Nanobody design against a Planctomycetota histidine kinase domain

A phenylalanine stands out on one helix of the target, with a methionine and an asparagine on the preceding turns and a glutamate on the next. The target is a signal transduction histidine kinase dimerisation/phosphoacceptor domain-containing protein from Planctomycetota, possibly just one domain of it. Every structure and binding outcome here was computed, not measured.

Target sequence: MSVEDEPTPAADEQRAGDLRQLEHDIKSYLNVVSMGLFALEGVKDEPDKVADLCKTIEEDGVKPLKGIVAEIVALARNAQK

Starting nanobody: QVQLQESGGGLVQAGGSLRLSCAASGNIDSIEMIGWYRQAPGKEREFVAGIQDDTTIYADSVKGRFTISRDNAKNTVYLQMNSLKPEDTAVYYCAARLSGSTGPYWGQGTQVTVSS

A model of the two together, with the target as the first chain:
């Protein structure tokens, strides 16, 4: 079984840049979730405020994180080829 | 320990602006995030805005009018409040989440009063 050659230096730099952007985006969305949870503790007795914050956590944190997971899986599948 | 000191509150006319400051001192390396909350008379406390690293979030009621920012050199978080409305009248609290702790660490609060 032959192993495909390593990508060119330009492709290596592109992959490294893509991974740095993914890491930054992951940290940012995790921060939204963390801040949302912190905010929930401060308003736990106000049902409408709780609902608004849960929506923010889902839309601005969890959903984008699910998208990044899909992107990582796609990158891993391409590396297998 | 960490100390949080709010300032910048006051009386302002509707449509006006104020900038609140939350100066942090002490063991500031333990601070993971800073948030602003507010509590109006007879109402429950509500979240206003938060900042962690370069990430910010806002309550829907203040989006587009309030901006949270940080000056790391001064260990200070700001809340720029524009287009103020009478319903923004409240005591505003700075709060921090500290590493290794449960629950928020609260400042003492600063009064903001918006007159019609």
């Amino acid at each position: 079984m032959s192993v495909e050659d390593e990508p060119t230096p330009a492709a290596d730099e592109q992959r490294a840049g893509d991974l740095r952007q993914l890491e930054h985006d992951i940290k940012s969305y995790l921060n939204v979730v963390s801040m949302g949870l912190f905010a929930l503790e401060g308003v736990k007795d106000e049902p409408d405020k709780v609902a608004d914050l849960c929506k923010t956590i889902e839309e601005d944190g969890v959903k984008p994180l699910k998208g990044i997971v899909a992107e990582i899986v796609a990158l891993a599948r391409n590396a297998q080829k | 320990q960490v100390q949080l000191q709010e300032s910048g509150g006051g009386l302002v006319q509707a449509g006006g602006s104020l900038r609140l400051s939350c100066a942090a001192s002490g063991n500031i390396d333990s601070i993971e995030m800073i948030g602003w909350y507010r509590q109006a008379p007879g109402k429950e406390r509500e979240f206003v805005a938060g900042i962690q690293d370069d990430t910010t979030i806002y309550a829907d009621s203040v989006k587009g009018r309030f901006t949270i920012s940080r000056d790391n050199a001064k260990n200070t978080v700001y809340l720029q409040m524009n287009s103020l409305k009478p319903e923004d009248t409240a005591v505003y609290y700075c709060a921090a989440r500290l590493s290794g702790s449960t629950g928020p660490y609260w400042g003492q609060g600063t009064q903001v009063t918006v007159s019609s």

Numbering runs sequentially along each chain, without an antibody scheme. Mutated residues are always the binder's, and the residues they touch are the target's. Each trial was made on the working design, the best so far, and compared with it.

The first trial combined Thr55 to Leu, Arg97 to Gly and Ser101 to Glu. Thr55 had rested on target Asn31 and Met35, and Arg97 on Phe38, while Ser101 had no steady contact. The set pushed predicted binding downward and left no reliable pose. Glycine removes the side chain that covered Phe38, a plausible cost, though the three effects could not be separated.

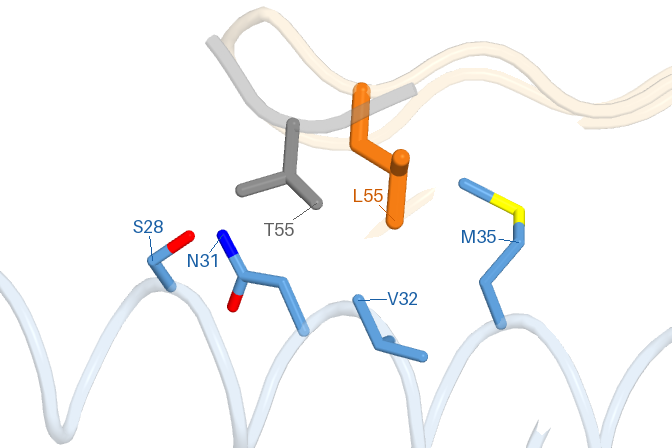
Thr55 to Leu near target Asn31 and Met35, with the old side chain gray, the new one orange and target residues blue. Only one of the repeated predictions is pictured each time, with dashes for its possible hydrogen bonds; some don't hold up in repeat predictions, and the text doesn't count them.

Next came Gln52 to Met, Asp53 to His and Thr55 to Arg, all in CDR2. Gln52 and Thr55 had touched target Asn31 and Met35, and both Asp53 and the Gln52 backbone had hydrogen-bonded to Asn31. Engagement was predicted to be impaired. The variant found no dependable placement, perhaps because larger side chains crowded this polar spot.

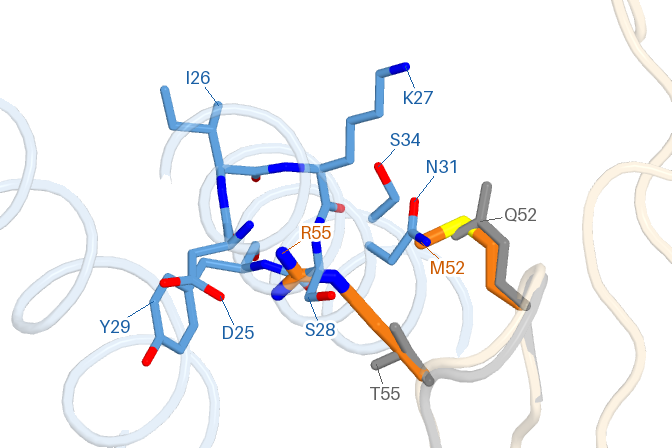
Thr55 to Arg and Gln52 to Met, laid onto the earlier pose, near target Lys27, Ser28 and Asn31.

The third trial made Asp53 to Arg, Ala95 to Tyr and Pro104 to Ala. Asp53 had bonded to target Asn31, Ala95 had grazed Phe38, and Pro104 had leaned on Phe38 and Glu41. This variant was modelled to bind more loosely, with its position unresolved. Reversing a charge and reshaping the surface facing Phe38 could each have contributed.

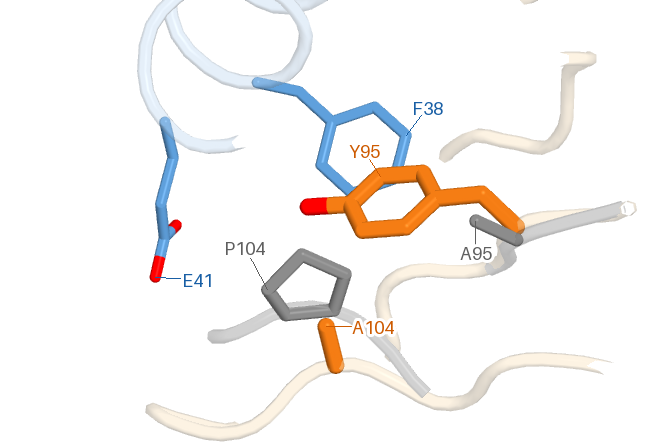
Ala95 to Tyr and Pro104 to Ala, laid onto the earlier pose, with target Phe38 and Glu41.

Gln52 to Ile, Thr56 to Ser and Arg97 to Thr followed. Gln52 had met target Asn31 and Met35, Thr56 had brushed Met35, and Arg97 had lain against Phe38. Predicted affinity came out behind, and no trustworthy complex emerged. Threonine may have been too short to replace arginine, or branched isoleucine may have fitted poorly beside Asn31.

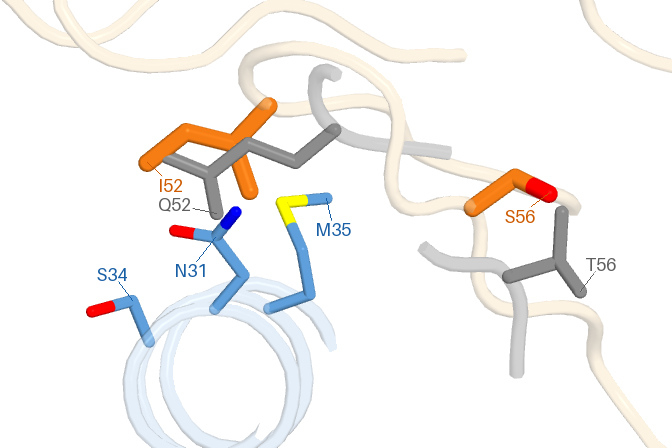
Gln52 to Ile and Thr56 to Ser near target Asn31, Ser34 and Met35.

Pro104 to Leu was tried alone, at the CDR3 position touching target Phe38 and Glu41. It moved predicted binding essentially nowhere, so the starting design stayed. Leucine kept both contacts. Binder Phe47 gained Phe38 but lost Leu53, binder Gln52 stopped packing on Asn31, and binder Ile57 left Val32. One nonpolar side chain apparently stood in for another.

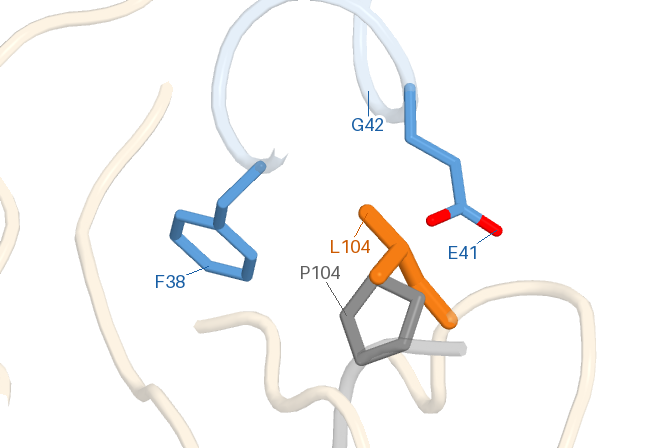
Pro104 to Leu beside target Phe38, Glu41 and Gly42.

The sixth trial brought Ile34 to Met, Asp54 to His and Ile57 to Leu. Only Ile57 had steady contacts, with target Val32 and Met35. Engagement was expected to be enhanced, and all three mutations entered the working design. Binder Met34 just reached Phe38, His54 made no steady contact, and Leu57 kept Met35 but not Val32. These contacts did not explain the gain.

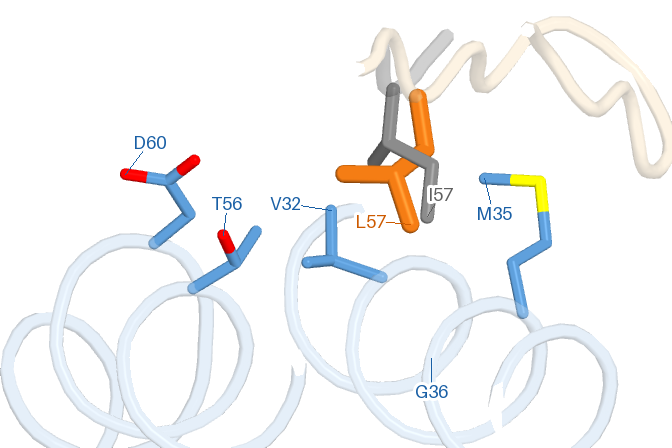
Ile57 to Leu near target Val32, Met35 and Gly36.

Met33 to Tyr changed a CDR1 residue lying across target Ser34, Met35 and Phe38. The variant was computed to bind more loosely, and its pose was uncertain. With the surrounding loops as they then stood, a rigid ring may have been harder to accommodate than flexible methionine.

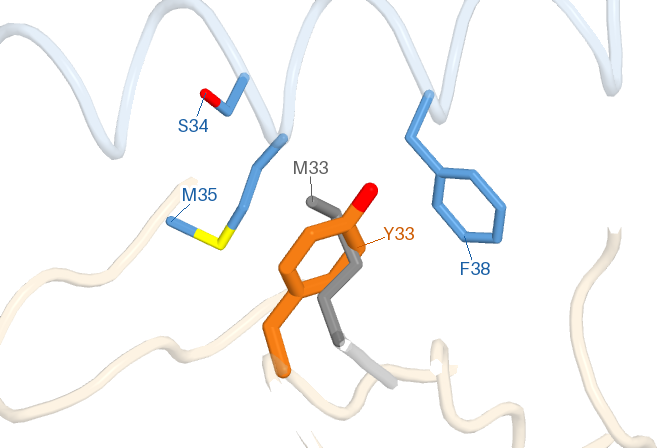
Met33 to Tyr with target Ser34, Met35 and Phe38.

Leu57 to Trp replaced a side chain resting on target Met35. Its modelled affinity came out behind, with no convincing placement. The indole was probably too bulky for a spot that leucine and isoleucine had both occupied.

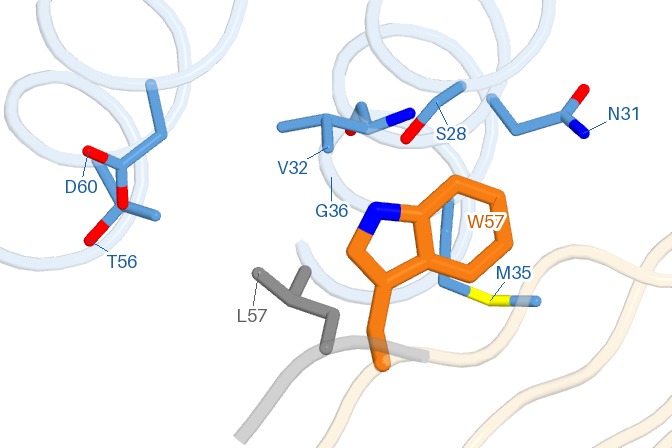
Leu57 to Trp near target Asn31, Val32 and Met35.

Pro104 to Leu returned on the updated working design, where proline touched target Phe38, Glu41 and Gly42. Predicted binding stayed level, and the mutation was not kept. Leucine held Phe38 and Glu41 but not Gly42. Binder Phe47 reached Phe38 and the binder's Gly103 backbone bonded to Glu41, while binder Gln52 lost its packing on Asn31. Gains and losses seemed to cancel.

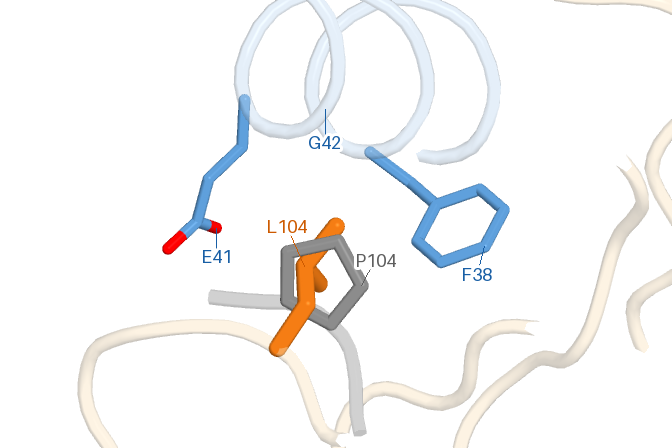
Pro104 to Leu in the updated design, with target Phe38, Glu41 and Gly42.

The tenth trial joined Gln52 to Asn, Thr55 to Gly and Pro104 to Leu. Gln52 and Thr55 had packed against target Asn31 and Met35, with Thr55 also bonding to Asn31, and Pro104 had met Phe38, Glu41 and Gly42. Predicted engagement was enhanced, and this became the working design. Asn52 hydrogen-bonded to Asn31 and touched Met35, Gly55 only skimmed Asn31, and Leu104 covered Phe38 and Glu41. Farther off, binder Glu44 gained bonds to the target backbone at Asp48 and Lys49. Since Leu104 alone had been neutral, the smaller CDR2 residues probably contributed, perhaps by letting the binder settle differently.

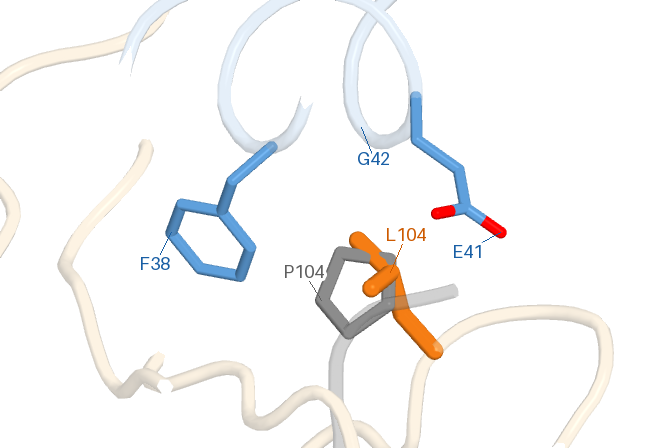
Pro104 to Leu, one of three mutations, with target Phe38, Glu41 and Gly42.

Arg97 to Leu altered a CDR3 side chain lying on target Phe38. The variant was predicted to bind far more loosely. Leucine still touched the ring, but the bond from binder Gly103 to Glu41 disappeared. Nonpolar contact alone seemed insufficient: arginine can also offer its positive charge to the aromatic face and to nearby Glu41, and may have supported the loop.

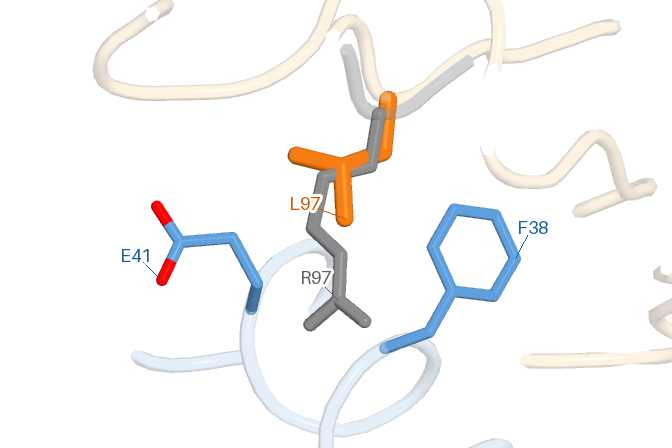
Arg97 to Leu with target Phe38 and Glu41.

Gly55 to Lys added a side chain where the binder had only grazed target Asn31. Computed affinity came out far behind, and no pose could be trusted. Threonine had fitted the earlier loop, but this one may have lacked room for lysine or relied on glycine's backbone freedom.

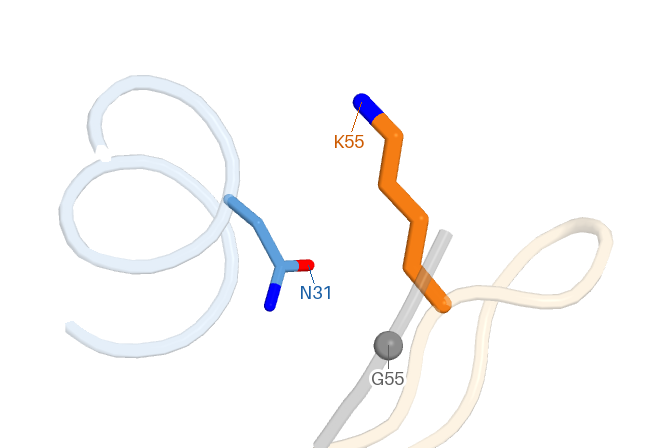
Gly55 to Lys beside target Asn31.

His54 to Gln changed a residue that by then rested on target Asn31. It left predicted binding about where it was, and histidine stayed. Glutamine made the same contact, suggesting that either polar side chain could serve.

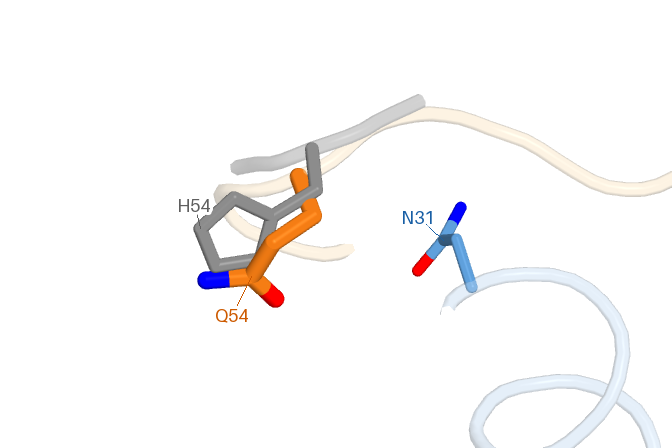
His54 to Gln beside target Asn31.

His54 to Glu, Gly55 to Leu and Leu57 to Ile came together. His54 had touched target Asn31, Gly55 had barely reached it, and Leu57 had lain on Met35. Engagement was predicted to be severely impaired, with no settled placement. Losing glycine was a reasonable suspect after the lysine result, though the added negative charge and the isoleucine could also have mattered.

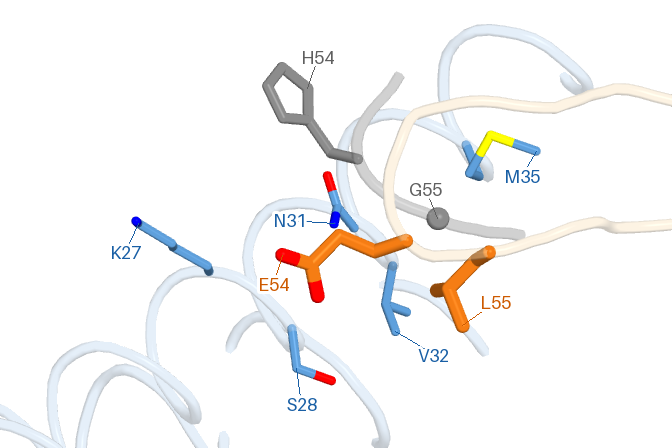
His54 to Glu and Gly55 to Leu near target Ser28, Asn31 and Met35.

Another trial made Gly35 to Ser, Asn52 to Gly and Leu104 to Tyr. Binder Gly35 had brushed target Phe38, Asn52 had bonded to Asn31 and touched Met35, and Leu104 had met Phe38 and Glu41. The variant was modelled to bind much more loosely and had no credible pose. It removed a hydrogen-bonding amide while adding bulk around Phe38, and either could have hurt.

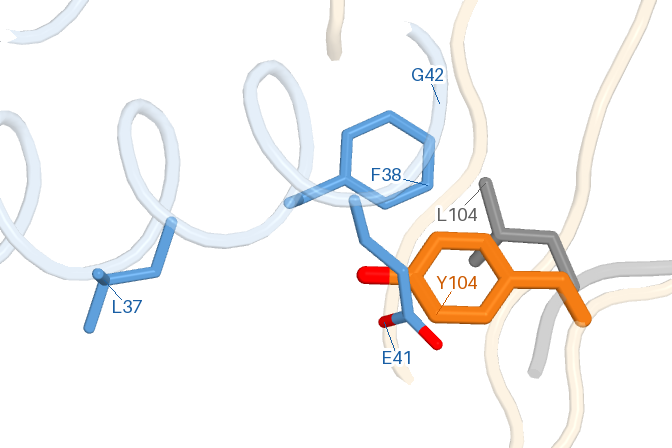
Leu104 to Tyr, laid onto the earlier pose, near target Leu37, Phe38 and Glu41.

Leu57 to Tyr, Thr102 to Ile and Leu104 to Ile were then combined. Leu57 had contacted target Met35, Thr102 had skimmed Glu41, and Leu104 had covered Phe38 and Glu41. Expected affinity came out far behind, and the complex was poorly defined. An aromatic at 57 echoed the tryptophan trial, although the two CDR3 mutations could have shared the blame.

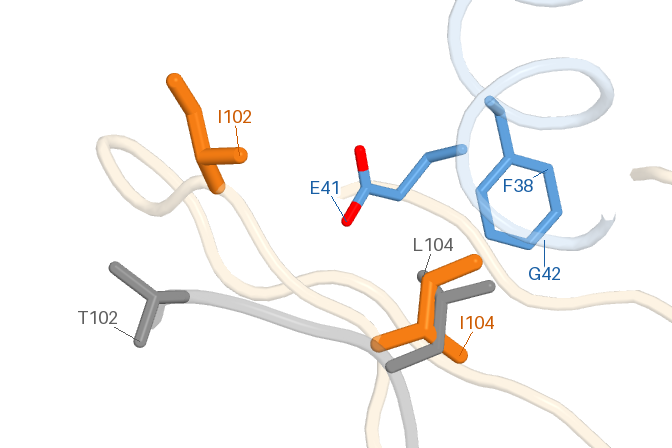
Leu104 to Ile and Thr102 to Ile near target Phe38, Glu41 and Gly42.

Met33 to Tyr was revisited, with methionine still spanning target Ser34, Met35 and Phe38. The mutation pushed predicted binding upward and was kept. Tyrosine held all three contacts, while binder Tyr37 stopped packing on Phe38. The contacts did not explain the reversal, but Asn52, Gly55 and Leu104 had arrived since the earlier attempt and may have let the broad ring lie against the helix.

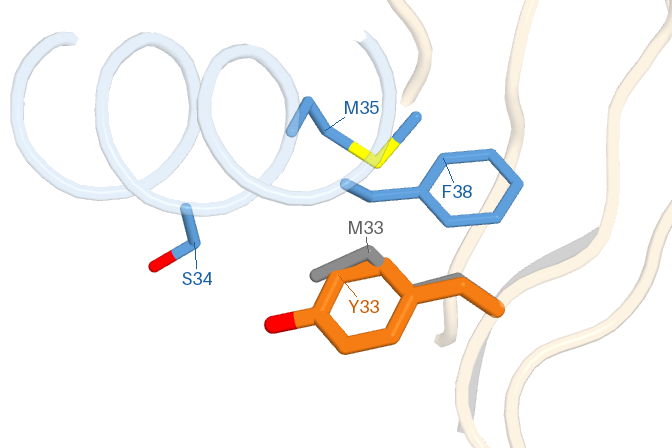
Met33 to Tyr in the later design, with target Ser34, Met35 and Phe38.

That variant was the best overall, with predicted binding far better than the start and a moderately confident interface. It carried Tyr33, Met34, Asn52, His54, Gly55, Leu57 and Leu104.

Final nanobody: QVQLQESGGGLVQAGGSLRLSCAASGNIDSIEYMGWYRQAPGKEREFVAGINDHGTLYADSVKGRFTISRDNAKNTVYLQMNSLKPEDTAVYYCAARLSGSTGLYWGQGTQVTVSS

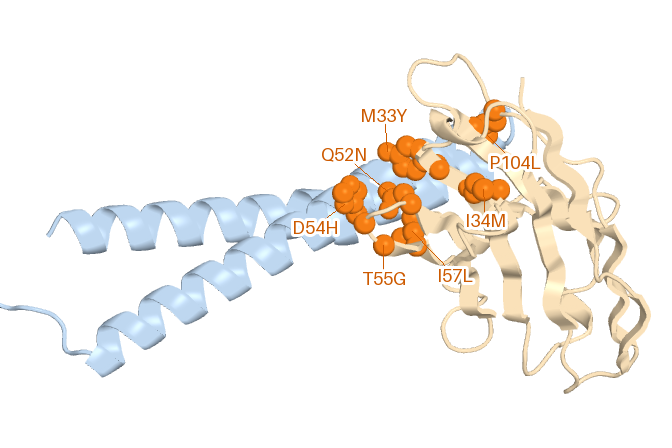
The final complex, with the target pale blue, the binder pale orange and side chains that differ from the start as orange spheres.

The predictions favored surrounding target Phe38 with binder Tyr33, Phe47, Arg97 and Leu104. Position 97 suited a long, positive side chain, and in the final model arginine also formed a salt bridge with target Glu41. Position 104 accepted proline or leucine, while tyrosine at 33 helped only after the other loops had changed. Facing target Asn31 and Met35, the preference was for a compact CDR2, with a short amide at 52, a polar residue at 54, glycine at 55 and a medium aliphatic side chain at 57.

The unmutated framework carried the rest of the modelled interface. Binder Tyr37 bonded to the target backbone at Phe38 and Ala39, binder Arg45 at Gly42, and binder Glu44 at Asp48 and Lys49, despite nearby negative charges. Binder Glu46 paired with target Lys49. The predictions argued against large side chains at 55, aromatics at 57 and replacing Arg97, and against assuming that a mutation behaves alike once its neighbors change.